# Minibinder designs against a DUF5615 family PIN-like protein from Cytophagales

Target sequence: MKLLLDANLSYRLVKKLSDTFPDCLHVTRTGLPVPADDSMIWQWAKRNDYLIVTNDDDFYNLANLFGFPPNVVLLRMGNQSSSGVV

Starting binder sequence: SPNEEIDVTISSNGKEFELRLTMRALKFLFKLLLKEKLRFTIRVRIKKGKRPGSMFLFYFLAWLFGDEDEPEGLSPEEIEELRRIAEEIARQQ

All structures and binding effects described here are computed predictions, not experimental findings.

## The third strand and the loop before it

The first design applies V44E to the starting binder, which serves as the initial working design. Val44, in the binder's third strand, forms backbone hydrogen bonds with target Leu74 and Arg76. The resulting binder is predicted to be far looser than the working design, and the edit is dropped. No reliable bound structure emerges. Valine favors a β-strand more than glutamate does, and a charge is costly to bury, so the edit may disrupt the strand pairing.

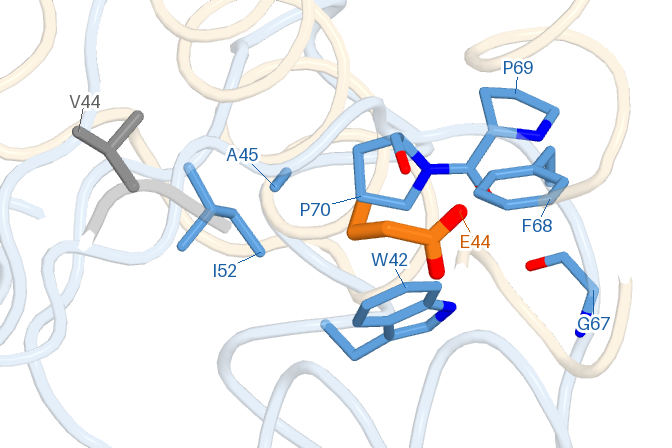
V44E with the variant laid onto the earlier design's pose, near target Trp42, Ile52 and Phe68 (old side chain gray, new side chain orange, target residues blue). Only one of the repeated predictions is pictured each time, with dashes for its possible hydrogen bonds; only those that persist from model to model count as bonds in the text.

The next design is F40A+F60W. Binder Phe40, in the loop before the third strand, rests against target Asn71 and hydrogen-bonds through its backbone to Asn71 and Val72, while Phe60, in the second helix, contacts target Leu75. This variant is a weaker predicted binder and is not kept. Trp60 still reaches Leu75, but Ala40 retains only the bond to Asn71, and binder Phe30 and Pro52 lose their contacts with target Val73 and Met77. Removing the ring at position 40 may loosen the start of the strand, although this design alone cannot separate the edits.

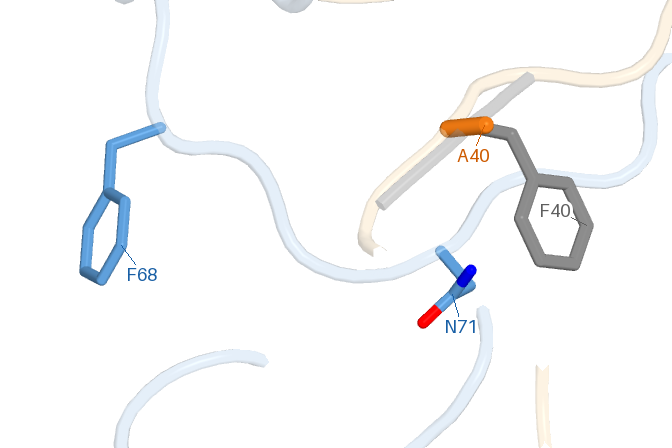
F40A beside target Phe68 and Asn71.

L38M alters a residue in the same binder loop whose backbone hydrogen-bonds to target Asn71. The likely reading is no real difference in predicted affinity, so Leu38 stays. Met38 keeps the bond, and binder Ile46 gains a backbone bond to target Gly78. A main-chain interaction probably cares little which of these similar side chains is attached.

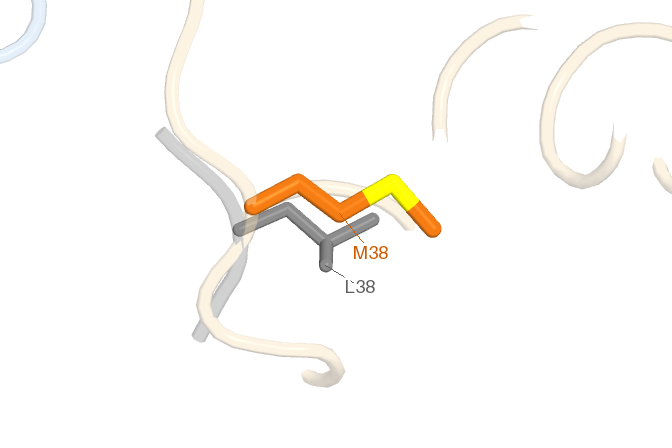
L38M, with no target residue close enough to be drawn.

## The second helix and the adjoining strand and loops

F58M replaces a ring in the binder's second helix that lies against target Lys16 and Leu17. The edit has essentially no effect on predicted binding and is not adopted. Met58 touches both residues as well as Leu13, and the bond from binder Ile46 to target Gly78 appears again. A flexible nonpolar chain seems to cover this face of the target helix about as well as a ring.

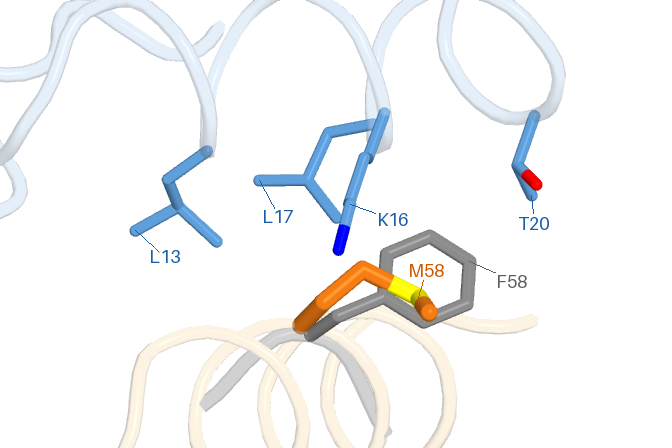
F58M beside target Leu13, Lys16, Leu17 and Thr20.

I42F falls in the third strand, where binder Ile42 pairs through its backbone with target Val72 and Leu74. It leaves the modelled hold on the target about as it was, and Ile42 is retained. Phe42 preserves the pairing and adds a contact with target Val73. Since that contact brings no clear gain, the backbone probably does most of the work here.

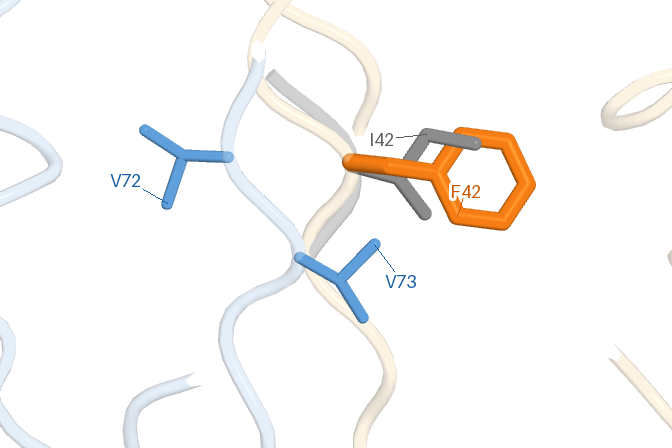
I42F beside target Val72 and Val73.

L64I changes a second-helix residue that only grazes target Val73. Relative to the working design, it weakens the predicted association and is discarded. Ile64 makes no persistent contact with the target, binder Phe40 loses its backbone bond to target Val72, and binder Arg45 is no longer close to target Arg76. Isoleucine branches next to the backbone and suits a helix less well than leucine, so the cost may arise through the binder's own packing.

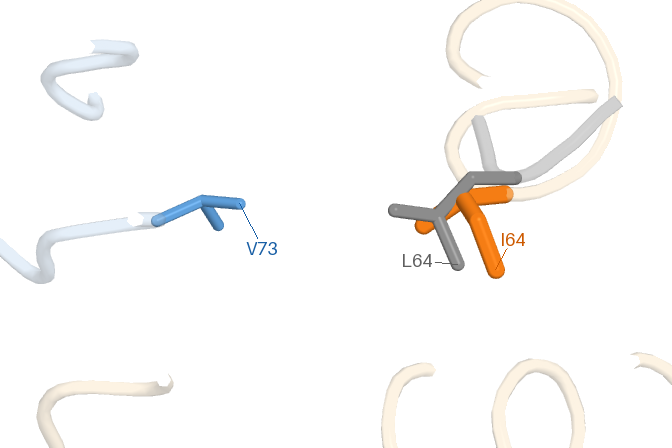
L64I beside target Val73.

K48E reverses the charge of a binder loop residue that touches target Asn79. The resulting binder is predicted to be about as tight as the working design, which stands. Glu48 has no lasting contact with the target, suggesting that the lysine's contact contributes little.

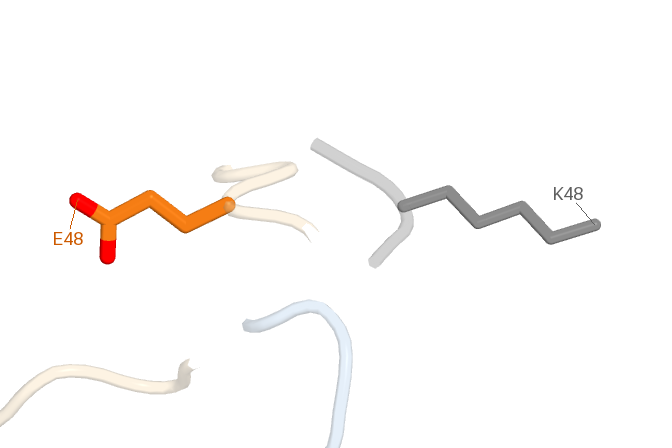
K48E with the old binder laid onto the new pose and no target residue close enough to be drawn.

I42D+L64N combines edits at binder Ile42, paired with target Val72 and Leu74, and Leu64, at the margin of target Val73. As a variant of the working design, it is a far weaker predicted binder and is rejected. The model cannot place it on the target with confidence. Both edits put polar groups into nonpolar surroundings, and aspartate is a poor strand former, so either or both could be responsible.

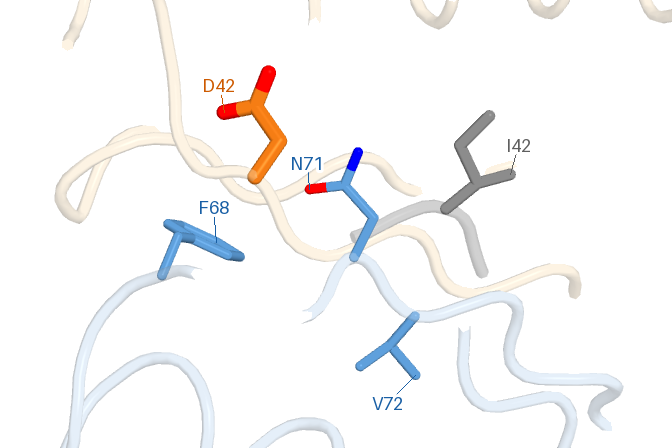
I42D with the variant laid onto the earlier design's pose, near target Phe68, Asn71 and Val72.

F60L shortens the second-helix side chain that contacts target Leu75. The prediction points to a loss in affinity, and Phe60 stays. Leu60 only brushes Leu75, so the position probably needs the reach of an aromatic ring.

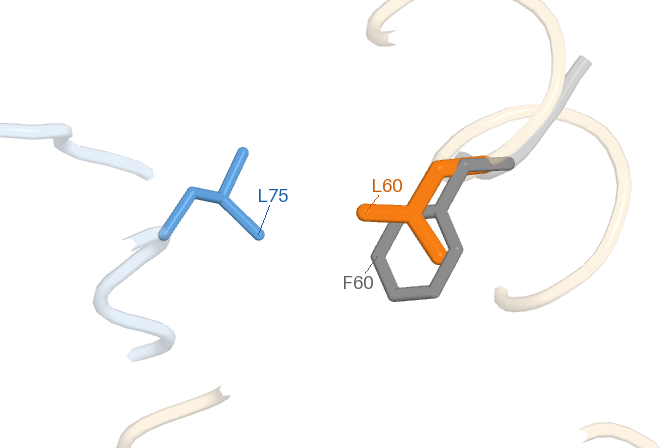
F60L beside target Leu75.

S12N+F40L changes Ser12, a residue of the binder's first strand with no consistent target contact, and Phe40, which meets target Asn71 and Val72. The pair greatly weakens predicted binding and is not carried forward. No dependable bound arrangement is found. Position 40 is the more obvious suspect because it lies in the interface, but an effect of Asn12 on the binder's fold cannot be excluded.

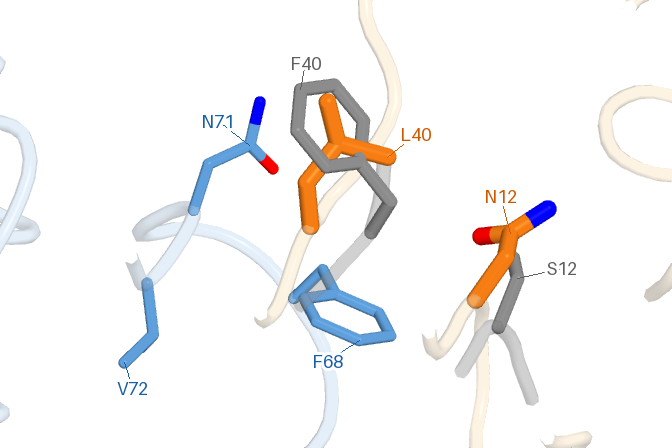
S12N+F40L with the variant laid onto the earlier design's pose, near target Phe68, Asn71 and Val72.

F60W, now on its own, enlarges the binder ring that meets target Leu75. It leaves the predicted hold essentially unchanged, and the working design keeps Phe60. Trp60 maintains the contact, consistent with either ring spanning a gap that leucine cannot. The earlier loss with F40A+F60W therefore probably comes mainly from F40A.

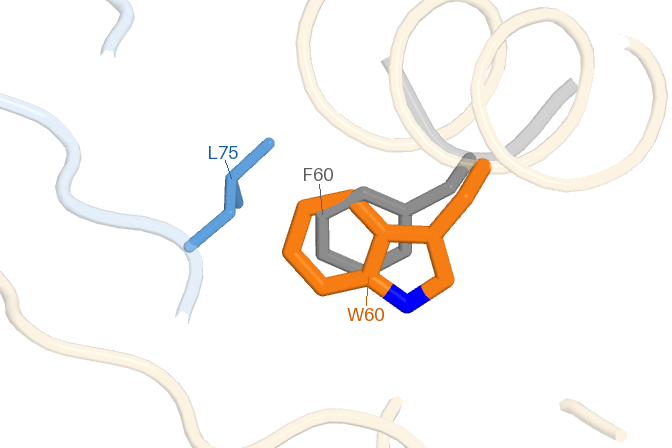
F60W beside target Leu75.

I42A trims the binder strand residue paired with target Val72 and Leu74. The edit does not appreciably alter the computed association and is not retained. Ala42 keeps the pairing, and binder Thr41 gains a contact with target Ala63. Binder Ser11, Phe60 and Phe65 lose contacts with target Tyr60, Leu75 and Val53, respectively. With alanine and phenylalanine both tolerated, size appears to matter little at position 42.

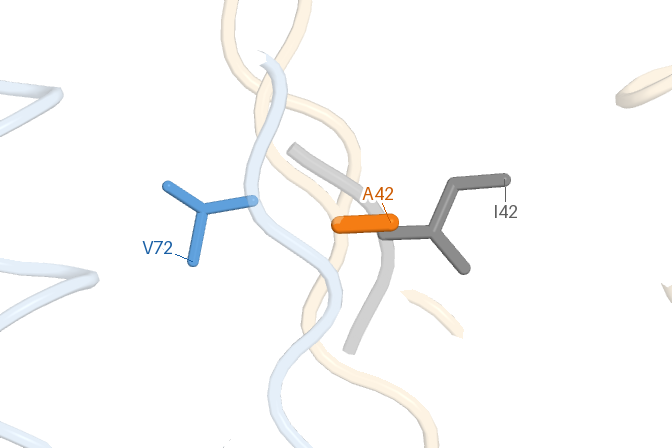
I42A beside target Val72.

F65W enlarges a ring in the binder's second helix that sits in a hydrophobic pocket formed by target Met1, Leu3, Phe21, Leu51 and Val53. The resulting binder is predicted to be looser, and the edit is set aside. Trp65 keeps Met1, Leu3 and Phe21 but loses Leu51 and Val53, while binder Ala62 gains a contact with Phe21. The larger indole probably cannot seat as fully in the pocket.

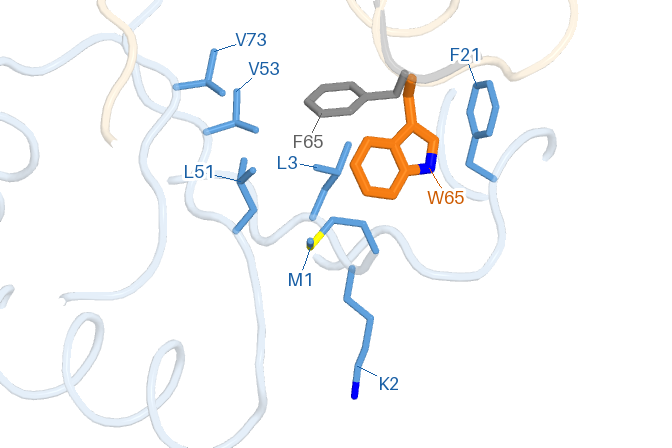
F65W among target Met1, Leu3, Phe21, Leu51, Val53 and Val73.

## The two ends of the third strand

I46F+G66S changes binder Ile46, which pairs with target Arg76 and contacts Met77 at the end of the third strand, and Gly66, a loop residue that skims target Phe21. This variant is a stronger predicted binder and becomes the working design. Phe46 lies against target Leu75 and forms backbone bonds with Arg76 and Gly78, whereas Ser66 still only skims Phe21. Binder Phe30 shifts from target Val73 to Met1, and binder Ser54 and Met55 gain contacts with target Arg12 and Lys16. The new ring may improve nonpolar packing and settle the helices, but neither edit is tested alone, so the gain belongs to the pair.

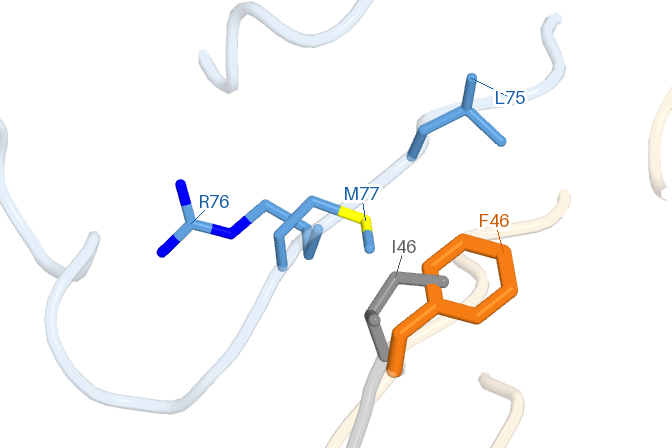
I46F beside target Leu75, Arg76 and Met77.

F46Y adds a hydroxyl to the binder ring that now contacts target Leu75. The computed result indicates a loss in affinity, so Phe46 remains. Tyr46 keeps the backbone bonds but contacts Met77 in place of Leu75, as isoleucine did. Binder Phe30 returns to target Val73 from Met1 and Leu51, Ser54 loses a hydrogen bond to target Ser10, and Phe58 gains a contact with target Leu13. The hydroxyl may be hard to accommodate near Leu75, displacing the ring.

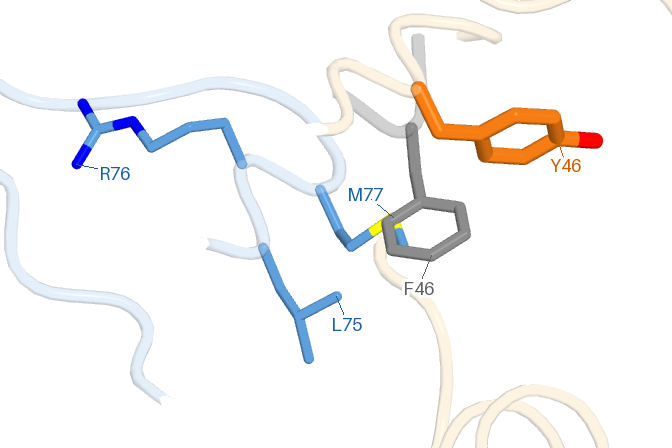
F46Y beside target Leu75, Arg76 and Met77.

F40P returns to the binder loop residue that touches target Asn71 and bonds to both Asn71 and Val72. It greatly weakens predicted binding and is dropped. Pro40 keeps only the bond to Asn71, and binder Leu38 loses its own bond to that residue. Binder Phe30 leaves target Met1 and Leu51, although Thr41 gains a contact with target Ala63. Proline lacks a backbone NH and restricts the chain, which probably distorts the entry to the strand on top of the cost of losing the ring.

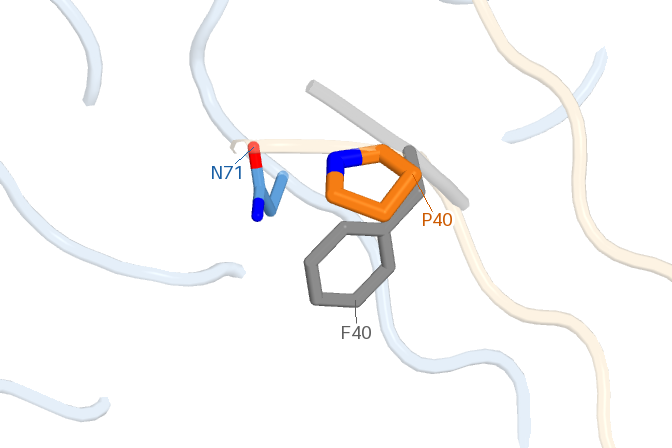
F40P beside target Asn71.

## The helices and the Tyr60 face of the target

A62S+F65L alters the binder's second helix, where Ala62 contacts target Phe21 and Phe65 fills the hydrophobic pocket, now including target Val73. The pair leaves the predicted hold looser and is not kept. Ser62 only grazes target Leu17 and Phe21, and Leu65 loses Leu51, Val53 and Val73. Binder Phe30 moves from target Met1 to Val73, and Ser54 loses its contacts with target Ser10 and Arg12. Leucine may underfill the pocket, though a polar serine beside Phe21 could also contribute.

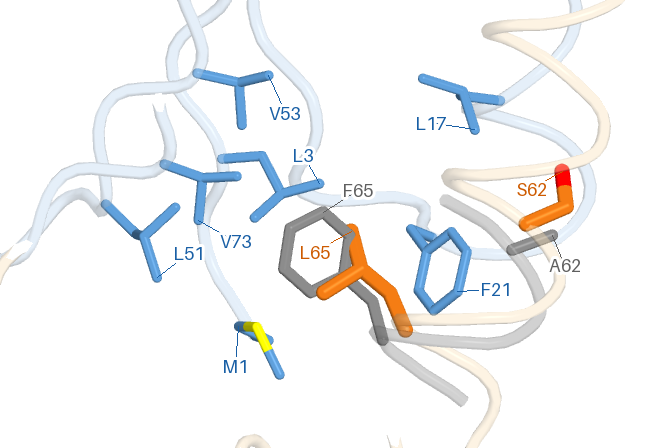
A62S+F65L near target Met1, Leu3, Leu17, Phe21, Leu51, Val53 and Val73.

F30Y adds a hydroxyl to a ring in the binder's first helix that rests on target Met1 and Leu51. Relative to the working design, it does not noticeably change the predicted association, and Phe30 stays. Tyr30 touches both residues only lightly, which suggests that close packing at this spot is not critical.

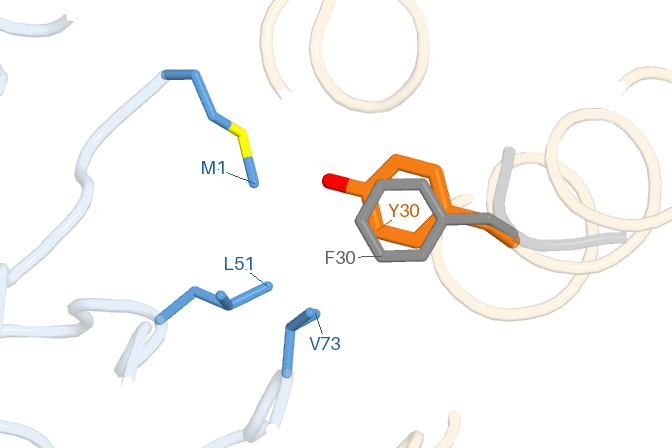
F30Y near target Met1, Leu51 and Val73.

T41M lengthens a residue of the binder's third strand that contacts target Tyr60 and Val72. The resulting binder is predicted to be tighter and becomes the working design. Met41 keeps both contacts and reaches target Phe68, and binder Arg39 gains a contact with target Pro69. Binder Ser11 no longer touches target Tyr60, and Arg43 no longer rests against target Arg76. The longer, flexible nonpolar chain probably fills the space between the target's aromatic rings better than threonine does.

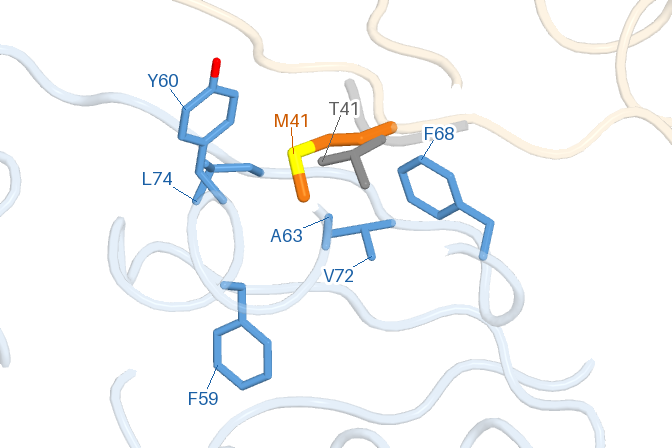
T41M among target Phe59, Tyr60, Ala63, Phe68, Val72 and Leu74.

## The assembled interface

The best design overall carries T41M+I46F+G66S. It is predicted to bind far better than the starting binder, and its interface is modelled with confidence.

Final binder sequence: SPNEEIDVTISSNGKEFELRLTMRALKFLFKLLLKEKLRFMIRVRFKKGKRPGSMFLFYFLAWLFSDEDEPEGLSPEEIEELRRIAEEIARQQ

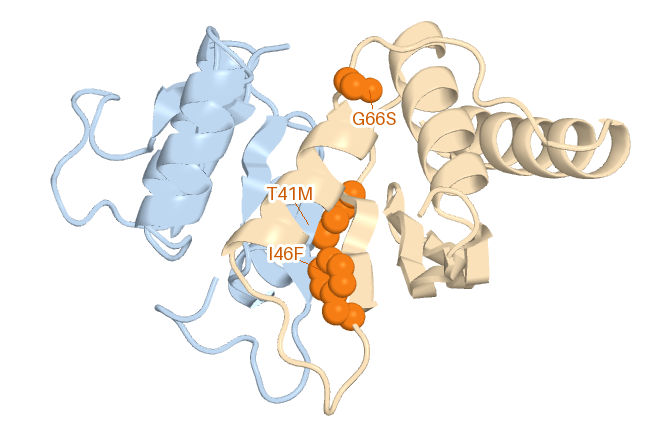
The whole final complex, with the target pale blue, the binder pale orange and the side chains that differ from the start as orange spheres.

The predictions favor a binder that pairs a strand with target Val72, Leu74 and Arg76, using the backbone of binder positions 40, 42, 44 and 46. Along this stretch they favor phenylalanine at 40, methionine at 41 between target Tyr60 and Phe68, and valine at 44. Position 42 accepts small or large nonpolar residues. Phenylalanine at 46, against target Leu75, is favored over tyrosine, though its gain over isoleucine is seen only together with Ser66.

The predictions also favor a nonpolar helix face. Binder Leu57, Phe58 and Leu61 cover target Leu13 and Leu17, with methionine tolerated at 58. Position 60 does best with an aromatic ring, 64 with leucine, and 65 with phenylalanine fitted into the pocket around target Leu3, Phe21 and Val53. The edits at 30, 38 and 48 make little predicted difference.

The changes to avoid, on these predictions, are acidic residues in the paired strand, replacement of Phe40 (notably by proline), a hydroxyl on the ring at 46, a shorter side chain at 60, isoleucine at 64, and a larger or probably a smaller residue at 65.